# Mutating a minibinder against a Chromobacterium thioesterase domain

The target is a thioesterase domain-containing protein from Chromobacterium, and the sequence shown may be just one domain of it.

Target sequence: MTETESALQLAEHSALAMLSQDRASASLGMELLEVAPGRARLRMRVRDDMLNGFQLCHGGLLCALADTAFAVACNSWGPRALGAAISMEYLLPARSGDCLLAEAECLHQGGQQGLYDVRVSNQRGEVLALLRGRSHRPAS

The site is a mostly helical surface bordered by loop and strand, with hydrophobic side chains lying among polar and charged ones. The binder, an 89-residue miniprotein, faces it chiefly with its third and fourth helices.

Starting binder: QDFAEDFGLAPLERLVREGVDDPALREEMLAFLRRLAEAENPVRVALRGWQGYQSRLYEQGLEDQARRLSNALLAAIDRRRRAEEARRQ

Predicted starting complex, target first:
Amino acid sequence: MTETESALQLAEHSALAMLSQDRASASLGMELLEVAPGRARLRMRVRDDMLNGFQLCHGGLLCALADTAFAVACNSWGPRALGAAISMEYLLPARSGDCLLAEAECLHQGGQQGLYDVRVSNQRGEVLALLRGRSHRPAS
Amino acid sequence: QDFAEDFGLAPLERLVREGVDDPALREEMLAFLRRLAEAENPVRVALRGWQGYQSRLYEQGLEDQARRLSNALLAAIDRRRRAEEARRQ
């Protein structure tokens, strides 16, 4: 097994361990499409019970999707990592029936700190939101 | 023996048969478990499908069943991984 194949297997195993126990993502219907070292792609369909009073997907649920993608990506290296900070910019609304795609990518991973971007888009390719997350690896 | 590749389908099958009343969901999940048993990379197969079944179980109010199934899945995957590592050493 090559080192690249081992890294992919580790990323996949770490994602399964996280997501199989993640009731929040399961209850929201999130689905992992891809994981690799420092990368994750998740999907979520917007249901009617996710809408706010303006009939748009609740911004907190867009954030939940992006944060889950960030968490999978930063834990894809082997060492356990926690979210230390996130910031999110909402650009366009998400609507009932939209199929949302969150794509997380590592910008930088140091020994204890990592920096990640997540882009949330709809089925038409429109970017709805951007999250930047900083991760922290606690001491073993 | 722990090198046998009979990893954990019986407990998961039992949990599905006893805990999932919806016949269509039950049969889909049993078929999924057979794919896991036959898979070269069961982790990847689980990643592609497991959350969807978890979501459907939660929608049906079967939260305890979903939790027990996820625990059983992780245990079976870990047993298979440890057995594969032991054969390589």
């Amino acid at each position: 097994m090559t080192e690249t194949e081992s890294a992919l297997q580790l990323a996949e195993h770490s994602a399964l361990a996280m997501l199989s126990q993640d009731r929040a993502s399961a209850s929201l219907g999130m689905e992992l499409l891809e994981v690799a070292p420092g990368r994750a792609r998740l999907r979520m369909r917007v249901r009617d019970d996710m809408l706010n009073g303006f009939q748009l997907c609740h911004g907190g649920l867009l954030c939940a999707l992006a944060d889950t993608a960030f968490a999978v990506a930063c834990n894809s290296w082997g060492p356990r990592a926690l979210g230390a900070a996130i910031s999110m910019e909402y650009l366009l609304p998400a609507r009932s029936g939209d199929c949302l795609l969150a794509e997380a990518e590592c910008l930088h991973q140091g020994g204890q700190q990592g920096l990640y971007d997540v882009r949330v888009s709809n089925q038409r390719g429109e970017v709805l939101a951007l999250l930047r997350g900083r991760s922290h690896r606690p001491a073993s | 023996q722990d090198f046998a590749e009979d990893f954990g389908l019986a407990p998961l099958e039992r949990l599905v048969r006893e805990g999932v009343d919806d016949p269509a969901l039950r049969e889909e999940m049993l078929a999924f478990l057979r794919r896991l048993a036959e898979a070269e990379n069961p982790v990847r197969v689980a990643l592609r499908g497991w959350q969807g079944y978890q979501s459907r179980l939660y929608e049906q109010g079967l939260e305890d069943q979903a939790r027990r199934l996820s625990n059983a899945l992780l245990a079976a995957i870990d047993r298979r991984r440890r057995a594969e590592e032991a054969r390589r050493q």

All structures and binding changes here come from computation, not experiment. Each variant is built on, and compared with, the best design so far, called the baseline. Mutations always refer to the binder.

## Variant 1: glycine 19 to leucine

The binder's Gly19 lies in helix 1, with no lasting contact to the target. Predicted affinity is essentially unchanged with leucine, and the baseline stays. The larger side chain makes no stable contact either.

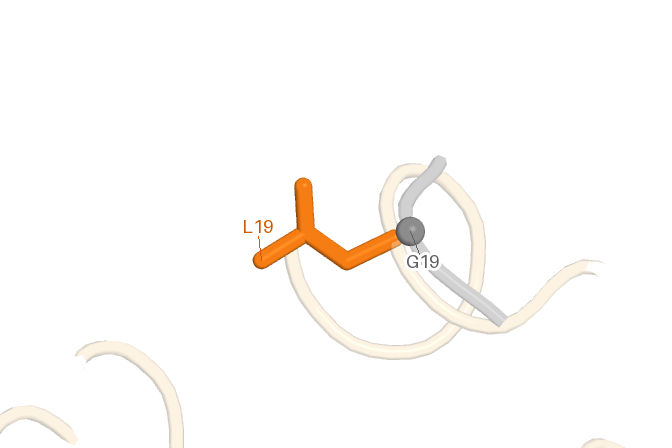
Binder glycine 19 to leucine, with the old residue gray, the new one orange and no target residue (blue in the close-ups) near enough to draw. Throughout, dashed lines are the polar contacts of just the one model drawn; the text goes by what most predictions agree on, which may be fewer bonds.

## Variant 2: valine 43 to isoleucine, arginine 44 to lysine, tyrosine 58 to histidine, aspartate 78 to asparagine

Val43 rests against target Glu12 and Leu16, and Arg44 forms a salt bridge with that glutamate. Tyr58 lies against target Arg23 and Ala26, while Asp78 hydrogen-bonds to target His13.

The variant is less likely to bind, by the model, and is dropped. It cannot be placed reliably on the target, so contacts offer no explanation.

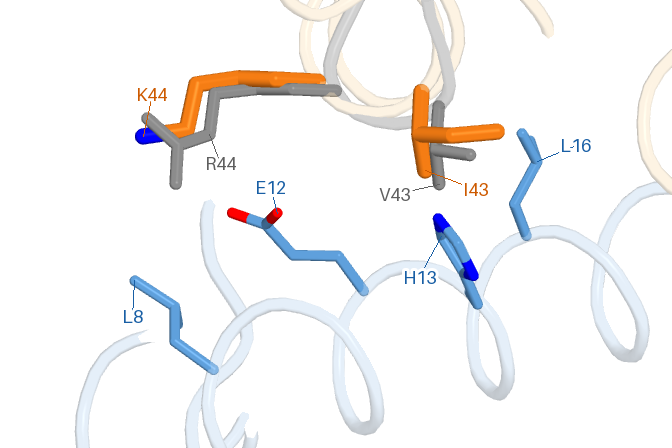
Valine 43 to isoleucine and arginine 44 to lysine, near target Glu12, His13 and Leu16.

## Variant 3: arginine 44 to glutamate, arginine 48 to lysine

Arg44 pairs with target Glu12, and Arg48 hydrogen-bonds to the backbone of target Leu33. The result is a predicted loss, so neither mutation is kept. The binding geometry is uncertain. Repulsion between Glu44 and target Glu12 is plausible, but is not tested alone.

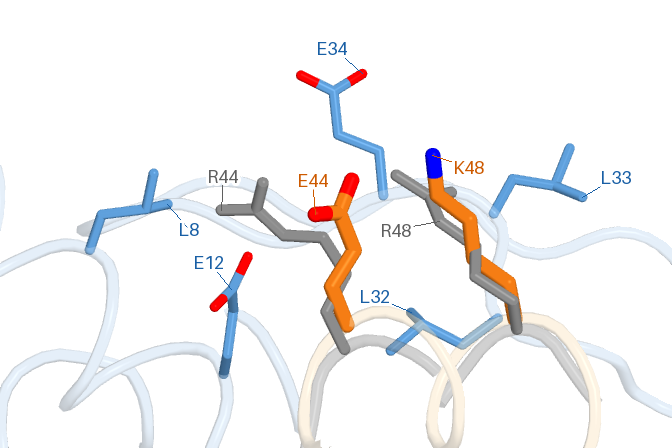
Arginine 44 to glutamate and arginine 48 to lysine, near target Glu12 and Leu33.

## Variant 4: arginine 48 to leucine, glutamate 63 to aspartate

Arg48 bonds to the backbone of target Leu33, and Glu63 in helix 4 leans against target Arg23. The modelled interaction gets stronger, and both mutations enter the baseline.

Leu48 only grazes target Leu32 and Leu33, while the shorter Asp63 forms a salt bridge with Arg23. Binder Gln51 gains a hydrogen bond to the backbone of target Met30, and binder Gln54 meets target Ser20 and Ala26. The gain may reflect the charge pair, a better seating of helix 3, or both.

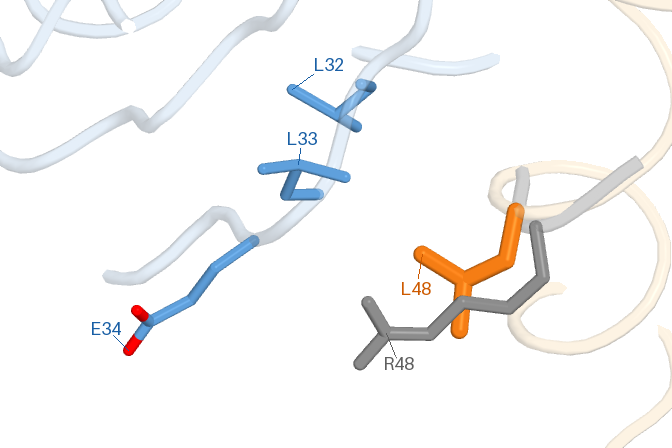
Arginine 48 to leucine, beside target Leu32, Leu33 and Glu34.

## Variant 5: tyrosine 58 to histidine, arginine 67 to glutamine

Tyr58 contacts target Arg23 and Ala26, whereas Arg67 has no regular partner on the target. Predicted affinity increases, and this variant becomes the baseline.

His58 sits against target Ser27, Gln67 hydrogen-bonds to target Gln21, and binder Gln54 bonds to the backbone of target Leu19. A smaller ring and a neutral amide may suit this polar region, though their contributions cannot be separated.

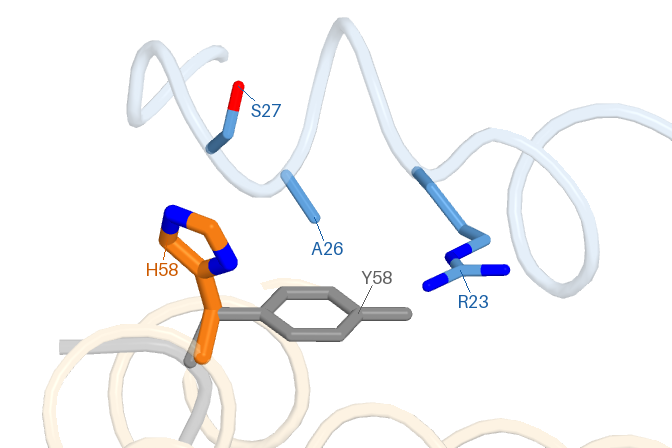
Tyrosine 58 to histidine, with target Arg23, Ala26 and Ser27.

## Variant 6: aspartate 63 to tryptophan, serine 70 to glycine

In the current baseline, Asp63 only brushes target Arg23. Ser70 nestles against target Ser20 and hydrogen-bonds to its backbone. The pair brings a large predicted loss and is discarded.

Trp63 finds no stable partner, Gly70 hardly reaches Ser20, and binder Gln67 loses its bond to target Gln21. Glycine removes a snug side chain and tends to destabilize helices, which could explain the loss, although tryptophan may contribute.

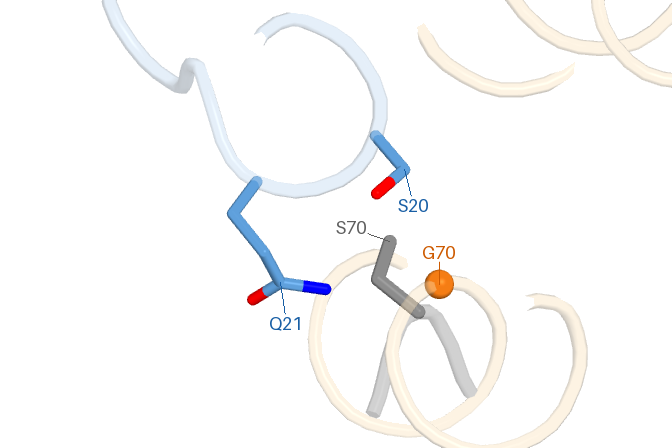
Serine 70 to glycine, opposite target Ser20 and Gln21.

## Variant 7: histidine 58 to tryptophan, serine 70 to alanine

His58 touches target Ser27, and Ser70 is bonded to target Ser20. This variant is far inferior by the score, and the baseline stands.

Trp58 lies against target Arg23 and Ala26, and Ala70 meets Gln21 instead of Ser20. Binder Gln51 loses its contacts with target Leu19 and Glu31 and its bond to the Leu32 backbone. The bulky ring, the missing hydroxyl or both may shift the binder.

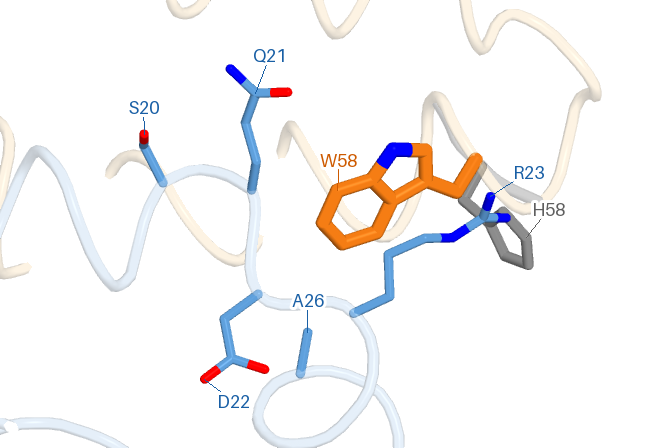
Histidine 58 to tryptophan, with target Ser20, Arg23 and Ala26 among the residues drawn.

## Variant 8: glutamine 1 to serine, valine 43 to threonine

Gln1 does not engage the target, while Val43 now rests against target Glu12 and His13. The modelled interaction holds about level, so the baseline is retained. Ser1 stays unengaged, and Thr43 keeps valine's contacts, probably because their shapes are so similar.

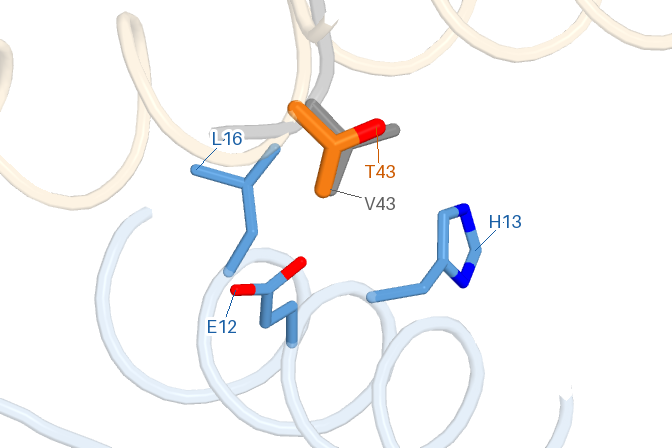
Valine 43 to threonine, near target Glu12, His13 and Leu16.

## Variant 9: arginine 44 to lysine, histidine 58 to glutamine

Arg44 makes its salt bridge with target Glu12, and His58 touches target Ser27. There is no appreciable predicted gain or loss, and neither mutation is adopted.

Lys44 still touches Glu12 but lacks the salt bridge, while Gln58 meets target Arg23 and hydrogen-bonds to its backbone. Either both mutations are tolerated or their effects cancel.

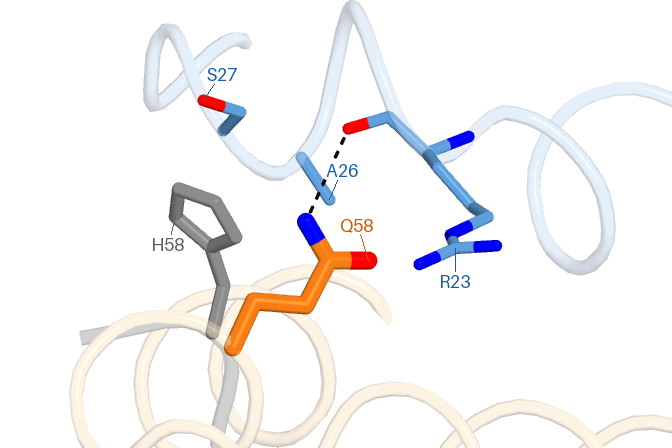
Histidine 58 to glutamine, beside target Arg23, Ala26 and Ser27.

## Variant 10: alanine 46 to threonine, leucine 47 to methionine

Ala46 touches target Leu16, and Leu47 fits among target Glu12, Ala15, Leu16 and Leu32. Predicted affinity decreases sharply, and the variant is set aside.

No dependable bound structure emerges. One possibility is that this largely hydrophobic patch cannot accommodate a branched threonine or a longer methionine.

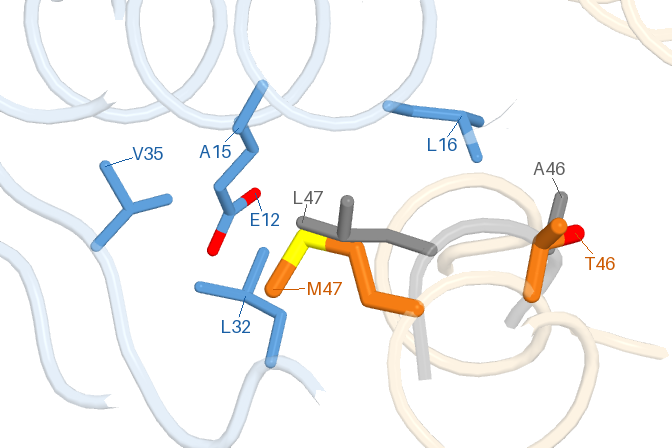
Leucine 47 to methionine and alanine 46 to threonine, facing target Ala15, Leu16 and Leu32.

## Variant 11: valine 43 to threonine

Val43, which contacts target Glu12 and His13, is now mutated alone. By the model, the variant is about as likely to bind as the baseline, and valine stays. Threonine preserves the same contacts, suggesting that a hydroxyl is acceptable here but adds little.

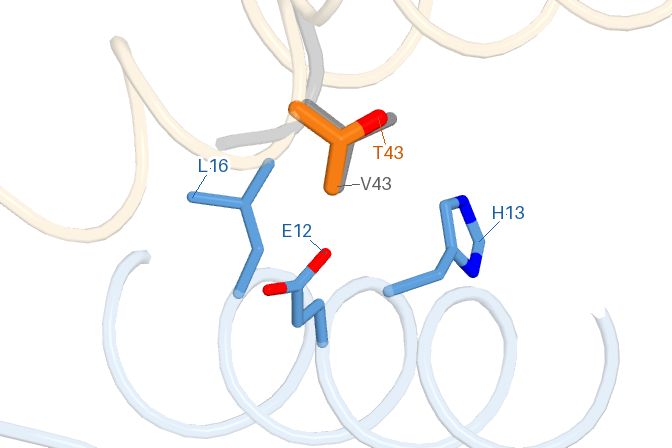
Valine 43 to threonine as a single mutation, near target Glu12, His13 and Leu16.

## Variant 12: leucine 47 to lysine, aspartate 78 to glutamate

Leu47 occupies the patch around target Ala15, Leu16 and Leu32, and Asp78 now only skims target His13. The modelled interaction gets much weaker, and both mutations are dropped.

The binder's placement is too uncertain to read contacts. Burying a charged lysine among hydrophobic groups is a likely cost, though Glu78 cannot be excluded.

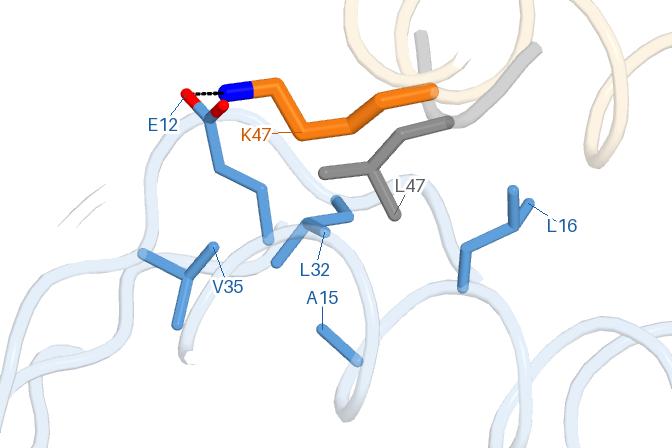
Leucine 47 to lysine, facing target Glu12, Ala15, Leu16 and Leu32.

## Variant 13: arginine 82 to alanine

Arg82 in helix 4 has no persistent contact with the target. Alanine leaves predicted affinity about where it is, and the baseline carries on. Ala82 makes no lasting contact either, consistent with a position outside the interface.

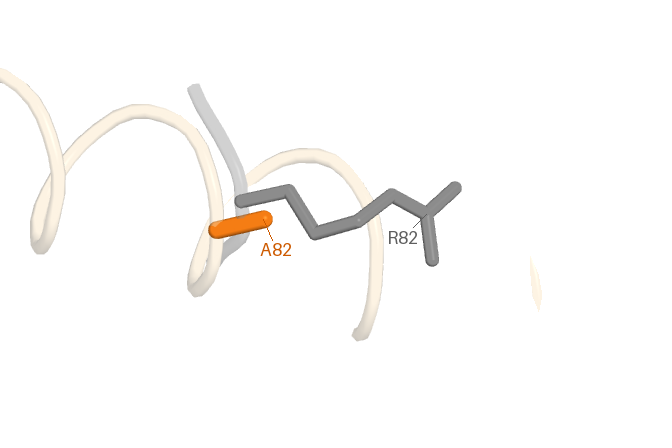
Arginine 82 to alanine, with no target residue close enough to draw.

## Variant 14: valine 43 to glutamine, leucine 47 to isoleucine

Val43 lies against target Glu12 and His13, and Leu47 against target Glu12, Ala15, Leu16 and Leu32. A large predicted loss follows, so the baseline is kept.

Gln43 hydrogen-bonds to His13 and the backbone of target Gln9, and Ile47 retains leucine's neighbors. These contacts do not explain the loss, a reminder that extra hydrogen bonds need not improve a design.

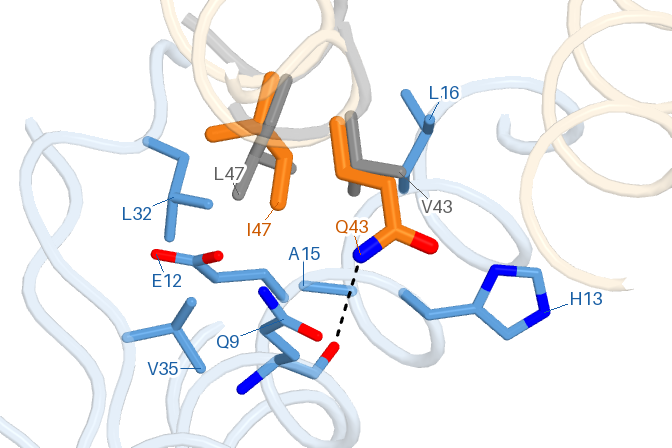
Leucine 47 to isoleucine and valine 43 to glutamine, with target Gln9, His13, Leu16 and Leu32.

## Variant 15: aspartate 63 to proline, leucine 69 to isoleucine, isoleucine 77 to valine, arginine 81 to leucine

All four lie in helix 4. Asp63 brushes target Arg23, Leu69 has no regular target contact, Ile77 grazes target His13 and Leu16, and Arg81 leans on His13. The variant is superior by the score, and all four mutations are carried forward.

The new side chains do little directly: Pro63 skims target Arg23, Val77 Leu16, and Leu81 Gln9 and His13, while Ile69 stays unengaged. However, binder Asp64 gains a salt bridge with Arg23, and binder His58 reaches Arg23 and Ala26. Contacts with target Leu19 and Ser20 are lost from helix 3. Proline near the start of helix 4 may help position Asp64, but no mutation is isolated.

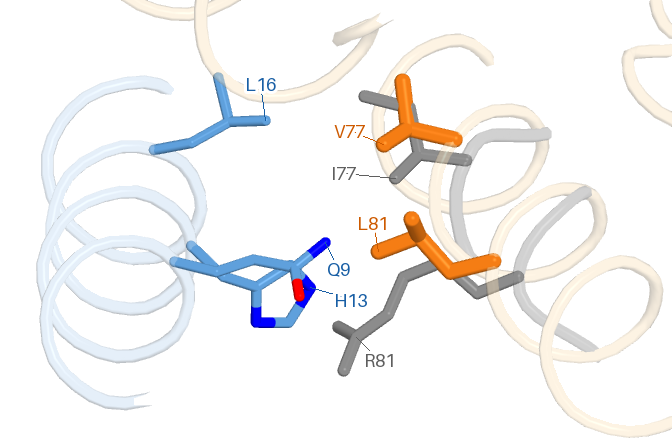
Arginine 81 to leucine and isoleucine 77 to valine, near target Gln9, His13 and Leu16.

## Variant 16: tryptophan 50 to leucine

Trp50 in helix 3 now makes only glancing contact with target Ser20. With leucine, predicted affinity increases, giving a new baseline.

Leu50 settles against target Leu19 and Ser20. Binder Gln54 and Gln67 gain hydrogen bonds to the backbones of those residues, respectively, and binder Val77 closes on target Leu16. Binder Gln51 and Ser70 lose their backbone bonds to target Met30 and Ser20. This single mutation earns the credit, probably because a smaller hydrophobic group fits the target helix more closely.

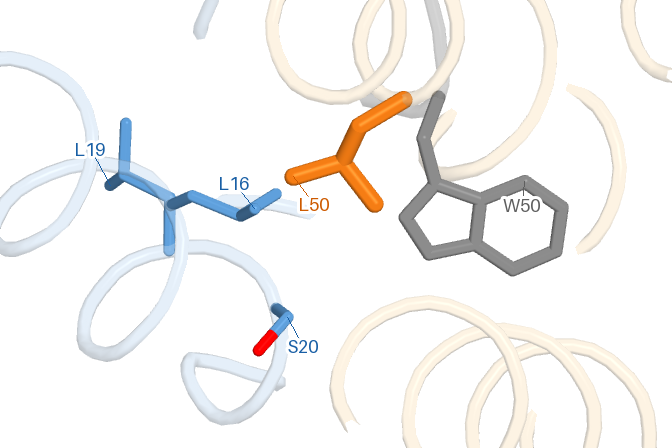
Tryptophan 50 to leucine, facing target Leu16, Leu19 and Ser20.

## Variant 17: arginine 44 to methionine, aspartate 64 to tyrosine

Arg44 and Asp64 form salt bridges with target Glu12 and Arg23, respectively. The variant is far less likely to bind, by the model, and is not kept.

Met44 touches Glu12 without pairing with its charge, and Tyr64 has no stable contact. Binder Gln54 and Ser55 also lose backbone bonds to target Ser20 and Ala26. Removing both charges probably matters, though variant 9 suggests that the bridge to Glu12 alone can be spared.

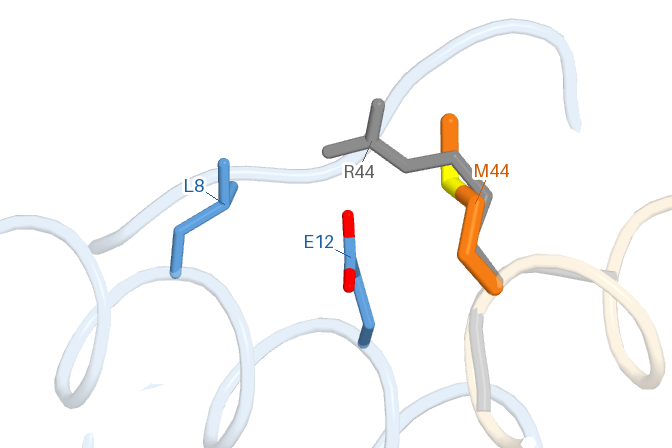
Arginine 44 to methionine, near target Leu8 and Glu12.

## Variant 18: serine 70 to glycine, leucine 81 to arginine

Ser70 sits against target Ser20, and Leu81 lightly touches target Gln9 and His13. The modelled interaction becomes much weaker, and the baseline stays.

Arg81 regains its original hydrogen bond to His13, but Gly70 only grazes target Ser20 and Gln21. Binder Leu50 and Gln54 lose their hold on target Leu19. As in variant 6, removing the serine side chain is a plausible cause, but it is again not the only mutation.

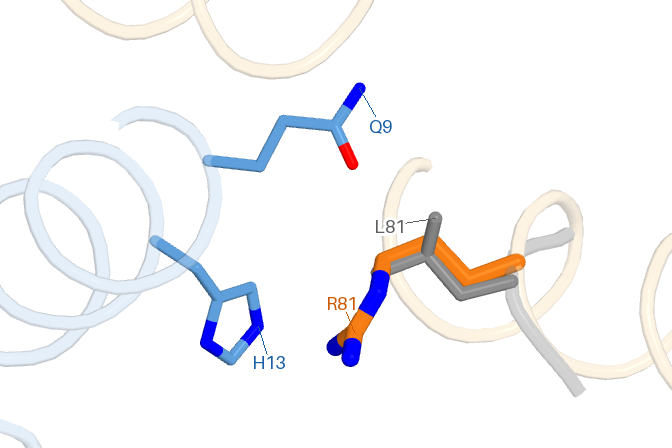
Leucine 81 to arginine, beside target Gln9 and His13.

## The resulting design

The best design is variant 16, which accumulates the mutations of variants 4, 5, 15 and 16. Its predicted affinity is far higher than the starting binder's, and its interface is modelled with confidence.

Final binder: QDFAEDFGLAPLERLVREGVDDPALREEMLAFLRRLAEAENPVRVALLGLQGYQSRLHEQGLPDQAQRISNALLAAVDRRLRAEEARRQ

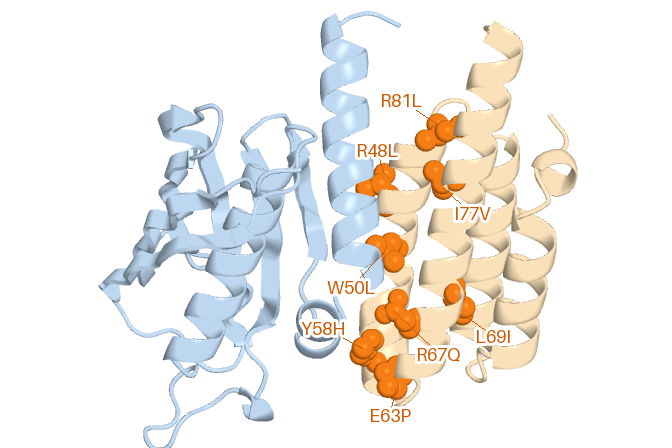
The final complex, with the target pale blue, the binder pale orange and side chains that differ from the start as orange spheres.

## What this target wants from a binder

The predictions favor a compact hydrophobic center. Binder Ala46, Leu47, Leu50, Leu74 and Val77 cover the region around target Ala15, Leu16, Leu19 and Leu32. Leucine over tryptophan at position 50 is the one isolated gain. Position 43 accepts a small branched side chain, valine or threonine.

Around that center, the model favors neutral polar groups. Binder Gln51, Gln54 and Ser55 bond to the target backbone, while binder Gln67 and Asn71 bond to target Gln21. Histidine or glutamine appears to suit position 58, and serine position 70, opposite target Ser20. Charged partners complete the interface: binder Arg44 with target Glu12, Asp64 with Arg23, and Asp78 with His13.

The predictions argue against replacing binder Leu47 or Ser70, reversing the charge at position 44, or removing the charges at 44 and 64 together. Each warning rests on variants with several mutations, so the individual costs remain uncertain. The mutations tried at positions 1, 19 and 82, which make no lasting target contact, offer no predicted benefit.